# Shaping a nanobody against a DinB-like protein

The target is a DinB-like domain-containing protein from Planctomycetota.

Target sequence: MDVAWMMDRLERFPPVLMALLDSCSQEDALWRPNDDDWSILEIVCHLTDEDLDDFGTRLRLLLESPESDWPKIDPQAAVTERQYRERNLQTTLREFVAVRRTKIGWLRTMVDADYEVEARHPALNHPEHGTMSAGALLASWCAHDALHLRQVAHRLHQLTDFRAGDHDIGYAGDW

Starting nanobody: QVQLQESGGGLVQPGGSLRLSCAASGTTDRIEIMGWYRQAPGKERELVASIAKDGSTDYAESVEGRFTISRDNVKNTLYLQMNSLKPEDTAMYYCRDIRYGSWGQGTQVTVSS

Predicted structure:
């Protein structure tokens, strides 16, 4: 696996998200298509917290202390407990940039680490693999950015449809 | 719940120094990353510097090399050492628990000739 390529992807992602959302109003950032879906603001808060609680922390534990138990995470509980809907979008985007930079700063010192090292925690048994390697966790971190970028794009598509009122947007194609 | 209280603001001449403090109380064991923010009149609040529990830091370009963020995990206190102050640094400065979104009340820094 090209570890440097993965690290470059992680480093380049927050500016892309900032550029995508630089003109997004606070009202639009809070908009949910229904009560069960996250708004754009909540997605950005989630990305920030996953750097802190999941990928950043778990990858560090795996590379530095592979026998350590992983802390539990609950992304749905964080929405309320960490007051996501009370936050400002532009502030949160800058926080995401800052948090990602601190994690990348550490991660760059680990380019020559053993990415074949595996976590053996019972809650992490993947049906296809049975364990998780540091390489798989790093690659999953990059993939997680892409999945949430798609989710943000979906919210923007839904928001455009909402703001179009009676004008049909089907000419652009189906999501 | 974490309560945050800033102190150390004041009036200083250009080129001078100030040290801001932010005392955290309450459930401080849950704090992972803290930041200093500032808001000049008519401007949006901006992140100036952040520090994680492990000591990792990040700085806004406008203050890098002049400001130093630090934390004392025993006293649960966040610091901002502000050197080579410029009139453009004039703002209300706020401490924040980034993970949970808590703000302090702010402390005013005024850099005036």
């Amino acid at each position: 696996m090209d570890v440097a390529w993965m690290m470059d992807r992680l480093e380049r992602f927050p500016p892309v998200l900032m550029a995508l959302l630089d003109s997004c109003s606070q009202e639009d950032a809070l908009w949910r298509p229904n009560d069960d879906d996250w708004s754009i603001l909540e997605i950005v808060c989630h990305l920030t917290d996953e750097d802190l609680d999941d990928f950043g922390t778990r990858l560090r534990l795996l590379l530095e202390s592979p026998e350590s138990d992983w802390p539990k995470i609950d992304p749905q509980a964080a929405v309320t407990e960490r007051q996501y809907r009370e936050r400002n979008l532009q502030t949160t985007l800058r926080e995401f940039v800052a948090v990602r930079r601190t994690k990348i700063g550490w991660l760059r010192t680990m380019v020559d680490a053993d990415y074949e090292v595996e976590a053996r925690h019972p809650a992490l048994n993947h049906p296809e693999h049975g364990t998780m390697s540091a390489g798989a966790l790093l690659a999953s971190w990059c993939a997680h950015d892409a999945l949430h970028l798609r989710q943000v794009a979906h919210r923007l598509h839904q928001l455009t449809d909402f703001r179009a009122g009676d004008h049909d947007i089907g000419y652009a194609g189906d999501w | 719940q974490v309560q945050l209280q800033e102190s150390g603001g004041g009036l200083v001449q250009p080129g001078g120094s100030l040290r801001l403090s932010c005392a955290a109380s309450g459930t401080t064991d849950r704090i992972e990353i803290m930041g200093w923010y500032r808001q000049a009149p008519g401007k949006e609040r901006e992140l100036v510097a952040s520090i994680a529990k492990d000591g990792s830091t990040d700085y806004a370009e406008s203050v890098e090399g002049r400001f130093t963020i630090s934390r004392d995990n025993v006293k649960n206190t966040l610091y901002l050492q502000m050197n080579s102050l410029k009139p453009e640094d004039t703002a209300m400065y706020y401490c924040r628990d980034i993970r949970y979104g808590s703000w302090g009340q702010g402390t005013q820094v005024t850099v005036s000739s």

The site is mostly helical. It includes the target's acidic D49, D53 and E95, basic R60, R82, R101 and K103, and uncharged L52, A98, V99 and T102, plus R87 in a loop. Numbering runs sequentially along each chain, without an antibody scheme.

All structures and binding effects here are computed from models, not measured. Each variant is made from, and compared with, the working design, the best so far.

## 1. Position 56

Is there any binding benefit from S to G at position 56?

Prediction: Yes, a benefit. This CDR2 serine rests against target T102, which glycine only grazes, so that contact seems dispensable. Binder E32 also gains contact with target L52, though the cause of the improvement is uncertain. G56 joins the working design.

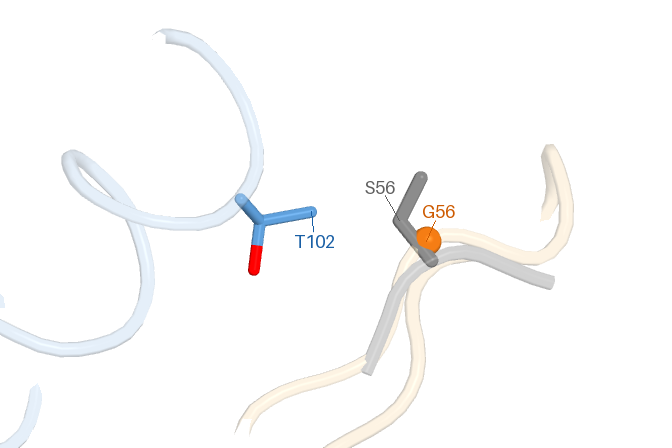
Position 56 changes from S (old side chain, gray) to G (new, orange) beside target T102 (blue). Dashes in these pictures mark polar contacts in a single prediction; only those that persist from model to model count as bonds in the text.

## 2. Positions 96 and 98

With R to W at position 96 and I to K at position 98, is binding stronger or weaker?

Prediction: Much weaker. Before the changes, both CDR3 residues meet target E95, R96 through a salt bridge and I98 through packing. Afterward, no reliable pose emerges, so neither change can be singled out. Both are dropped.

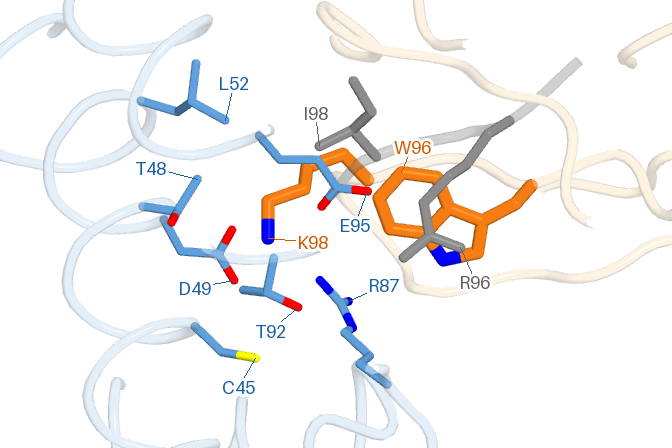
R to W at position 96 and I to K at position 98, with target residues including L52, R87 and E95.

## 3. Position 101

Does G to D at position 101 sacrifice binding strength?

Prediction: Yes, a great deal. The CDR3 glycine only brushes target R87, while aspartate lies against it. Opposite charges look like a good match, so the contacts leave this loss unexplained. Glycine stays.

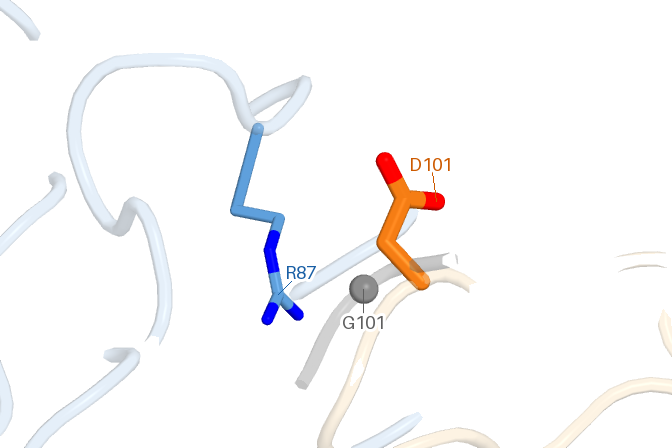
G to D at position 101, beside target R87.

## 4. Position 33

Could you tell me whether I to F at position 33 improves affinity?

Prediction: No, affinity is steady. In CDR1, isoleucine touches target L52, and the larger ring also reaches V99 and T102. Either hydrophobic side chain appears adequate, and I33 stays.

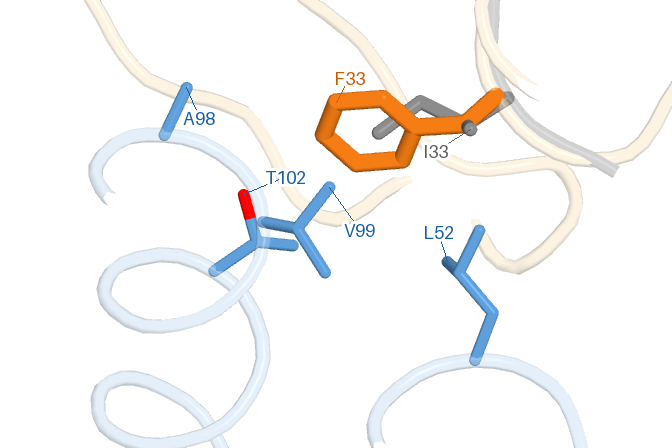
I to F at position 33, with target L52, A98, V99 and T102.

## 5. Positions 57 and 98

Tell me if T to A at position 57, with I to F at position 98, compromises binding.

Prediction: It doesn't; it strengthens it. CDR2 position 57 gives up a faint contact with target T102. F98 keeps the backbone hydrogen bond to target R87 and the packing against E95, and adds V99. Binder R99 gains a salt bridge to target D49, while binder R30 approaches the like-charged target R82.

The ring's extra hydrophobic contact may help, but the changes share the credit. Both are carried forward.

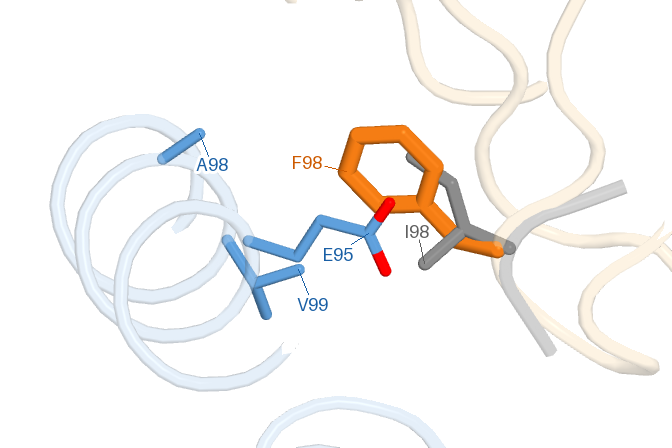
I to F at position 98, with target E95, A98 and V99.

## 6. Positions 99 and 101

Does binding benefit from R to K at position 99 with G to S at position 101?

Prediction: No benefit, no harm. In CDR3, R99 forms salt bridges with target D49 and D53, whereas lysine keeps only the one to D53. S101 settles against target R87, as the costly aspartate does, so that contact alone is unlikely to be the problem. The working design stands.

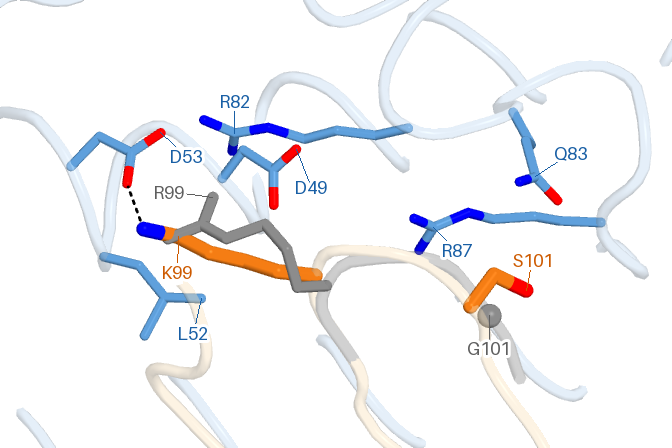
R to K at position 99 and G to S at position 101, with target residues including D49, D53 and R87.

## 7. Positions 50 and 56

Pick the word for binding after S to T at position 50 and G to T at position 56: stronger or weaker?

Prediction: Neither; about equal. In CDR2, position 50 still just skims target A98, while T56 restores packing against target T102. Binder R99 loses its bridge to target D49. Position 56 apparently need not be glycine, at least alongside T50. Neither change is kept.

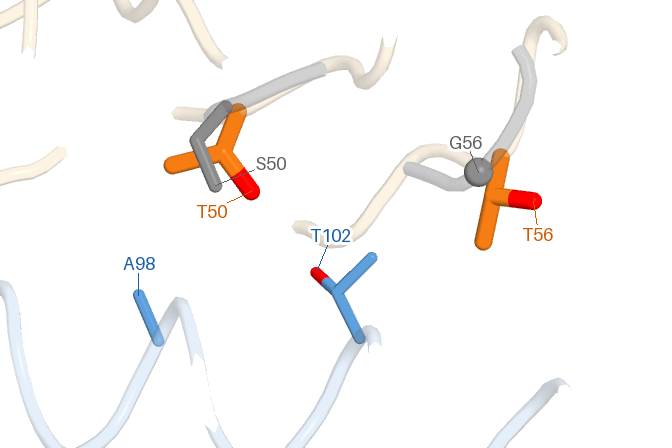
S to T at position 50 and G to T at position 56, with target A98 and T102.

## 8. Position 54

Is binding strength sacrificed by D to N at position 54?

Prediction: Yes, heavily. This CDR2 aspartate forms a salt bridge with target R60, which asparagine hardly touches. The two side chains are similar in size, pointing to the missing negative charge as the cause. The bridge from binder R99 to target D49 also disappears. D54 stays.

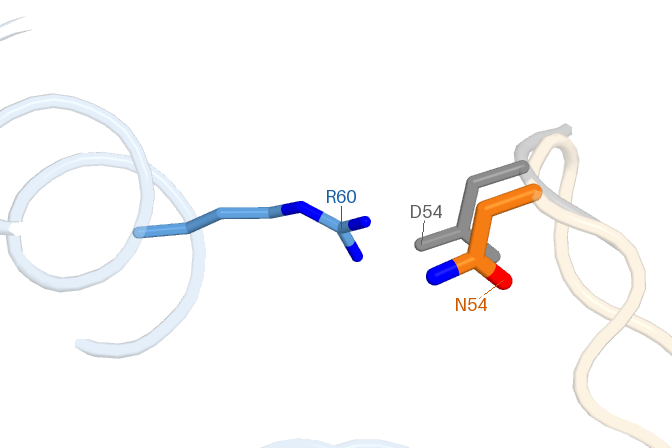
D to N at position 54, beside target R60.

## 9. Positions 56 and 98

Would you say that G to S at position 56, with F to I at position 98, improves affinity?

Prediction: No, affinity drops. Both positions revert to their starting residues. Serine regains target T102, but isoleucine loses target V99, and binder R99 parts from target D49. This fits a useful role for the ring without isolating it. G56 and F98 remain.

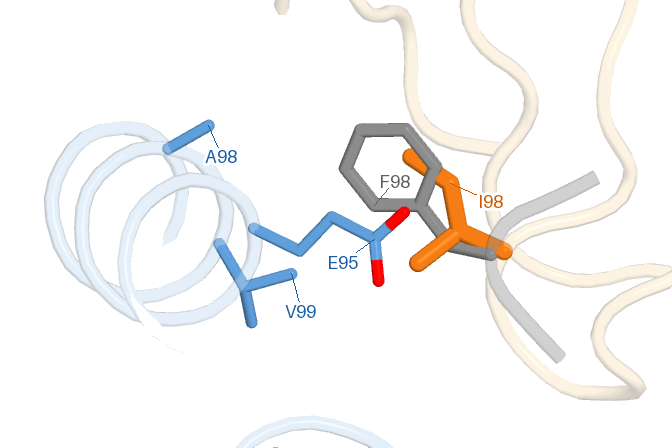
F to I at position 98, with target E95, A98 and V99.

## 10. Position 54

Tell me whether D to I at position 54 compromises binding.

Prediction: Yes, binding is badly compromised. The salt bridge to target R60 dwindles to a glancing contact. Binder D58 also loses target R101, and binder R99 loses target D49. Polar and hydrophobic replacements both fare poorly, suggesting that charge is what counts. D54 is retained.

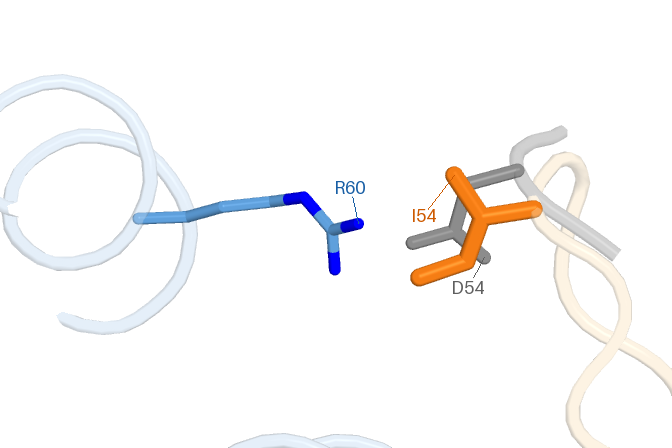
D to I at position 54, beside target R60.

## 11. Positions 30 and 32

Any binding benefit from R to V at position 30 with E to I at position 32?

Prediction: Yes, binding benefits. In CDR1, R30 sits near the like-charged target R82, whereas valine makes no lasting contact. I32 replaces a charged side chain against target L52 with a hydrophobic one. Binder D54 gains a second salt bridge, to target K103.

Reduced repulsion and a better match to leucine could each contribute. Both changes enter the working design.

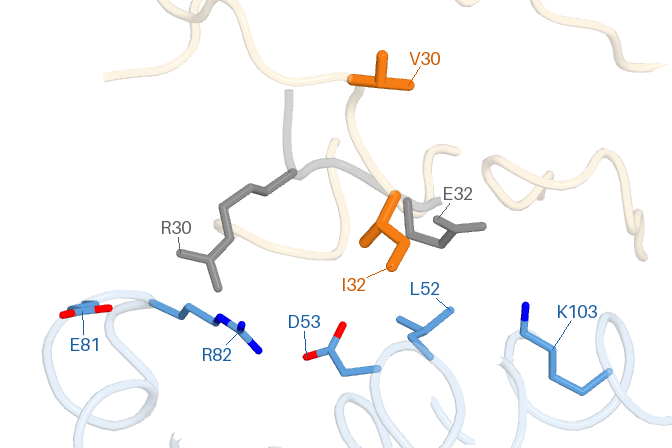
R to V at position 30 and E to I at position 32, with target residues including L52, R82 and K103.

## 12. Positions 96 and 100

Stronger or weaker: how is binding with R to Q at position 96 and Y to R at position 100?

Prediction: Far weaker. Glutamine loses R96's salt bridge to target E95. CDR3 position 100 trades light contacts with target E81, R82 and R87 for one with T91. The pose shifts, pulling binder I32 and I33 off target L52 and breaking binder Y37's hydrogen bond to target E95.

The lost bridge may be responsible, or the added positive charge near target arginines. Neither change is adopted.

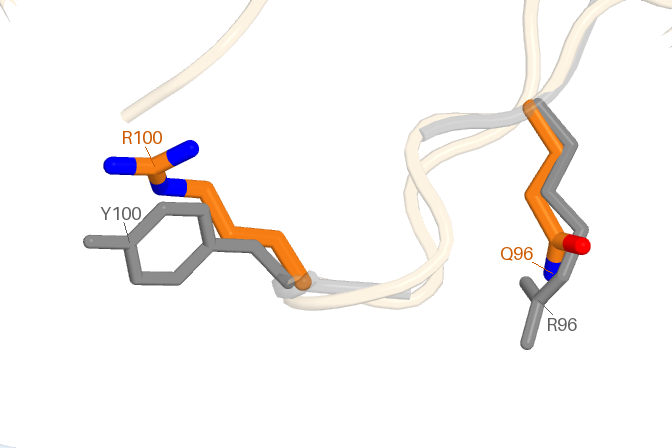
R to Q at position 96 and Y to R at position 100, with the old binder overlaid on the new pose and no target residue near enough to draw.

## 13. Positions 54 and 99

Do D to W at position 54 and R to K at position 99 sacrifice binding strength?

Prediction: Yes, severely. D54 bridges target R60 and K103, and R99 bridges target D49 and D53, but the variant has no dependable pose. Earlier losses at position 54 make tryptophan the likelier cause, though it is not tested alone. Both changes are discarded.

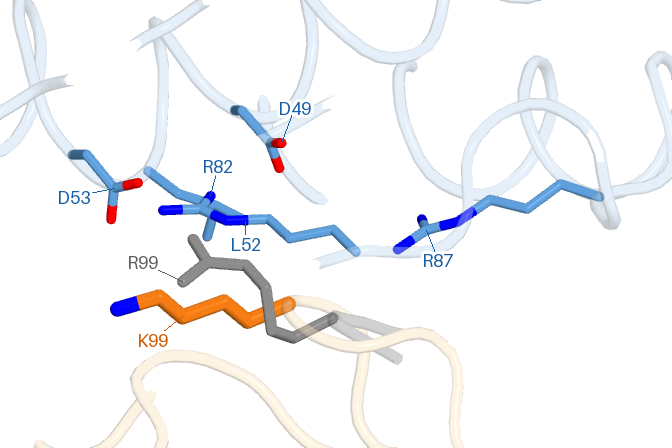
R to K at position 99, with target D49, L52, D53, R82 and R87.

## 14. Positions 50 and 100

Can you tell me whether S to F at position 50, with Y to L at position 100, improves affinity?

Prediction: No, affinity falls sharply. Serine only skims target A98 and T102, while phenylalanine presses against both and V99. L100 contacts target R82 more closely than tyrosine does, and binder R99 loses its packing there. Crowding is possible, but the contacts do not settle the cause. The working design is unchanged.

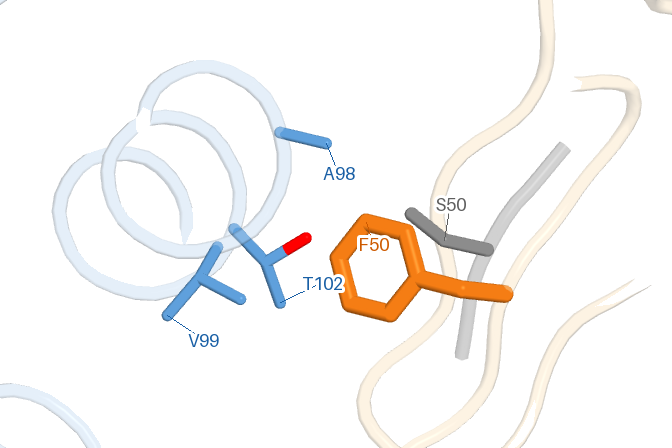
S to F at position 50, with target A98, V99 and T102.

## 15. Positions 98 and 99

Tell me if F to I at position 98, with R to K at position 99, compromises binding.

Prediction: Yes, greatly. I98 loses target V99, K99 loses target D49, and binder D54 loses target K103. Lysine is tolerated in variant 6, alongside F98 and S101, so the missing ring or the combination may be to blame. F98 and R99 stay.

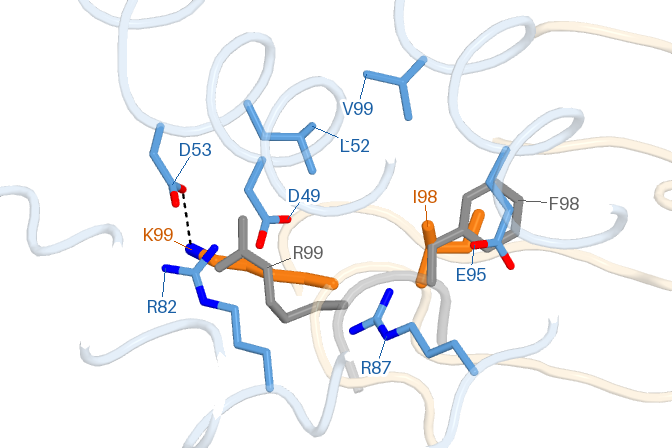
F to I at position 98 and R to K at position 99, with target residues including D49, D53, E95 and V99.

## 16. Positions 58 and 96

Is there a binding benefit from D to M at position 58 with R to H at position 96?

Prediction: None; the pair is a large liability. In CDR2, methionine extends aspartate's contact with target R101 to T102 and G105. Histidine, shorter than arginine and mostly neutral, loses target E95. The pose moves, breaking hydrogen bonds from binder Y37 to target E95 and from binder F98's backbone to target R87. The new packing apparently cannot compensate, and both changes are dropped.

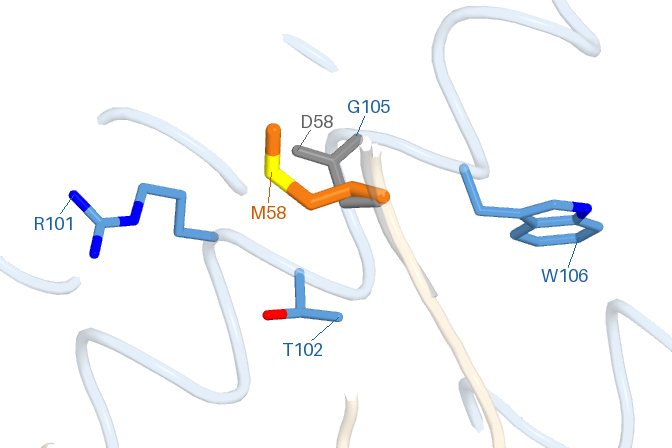
D to M at position 58, with target R101, T102, G105 and W106 and the old binder overlaid on the new pose.

## What this target wants

The best design is variant 11, which carries V30, I32, G56, A57 and F98. It has a confidently modelled interface and is predicted to bind far better than the start.

Final sequence: QVQLQESGGGLVQPGGSLRLSCAASGTTDVIIIMGWYRQAPGKERELVASIAKDGGADYAESVEGRFTISRDNVKNTLYLQMNSLKPEDTAMYYCRDFRYGSWGQGTQVTVSS

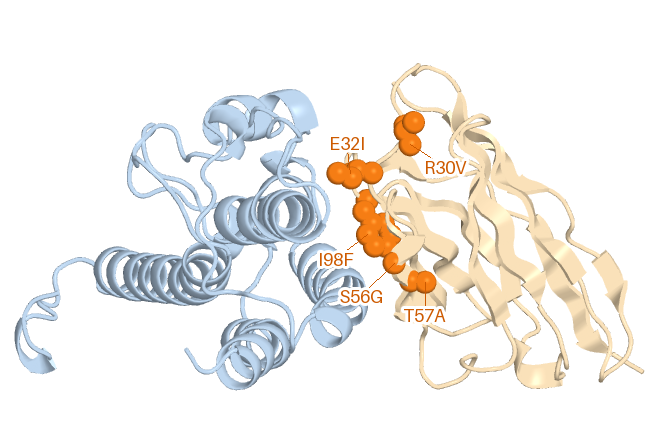
The final complex, with the target pale blue, the binder pale orange and side chains that differ from the start as orange spheres.

The predictions most clearly favor a negative charge at binder position 54, facing target R60 and K103. They also favor R96 opposite target E95, though every replacement comes with a second change. Framework Y37, never varied, hydrogen bonds to the same glutamate. A positive side chain at binder position 99 suits target D49 and D53, with arginine reaching both.

Between these charges, the favored design uses hydrophobic residues: binder I32 and I33 against target L52, and binder F98 against target E95 and V99. Binder positions 50 and 56 appear to accept small side chains.

The predictions argue against neutralizing binder position 54 or placing aspartate at 101 and, less directly, against a positive charge at 30 or a bulky ring at 50. Extra contact alone is no guarantee of better predicted binding.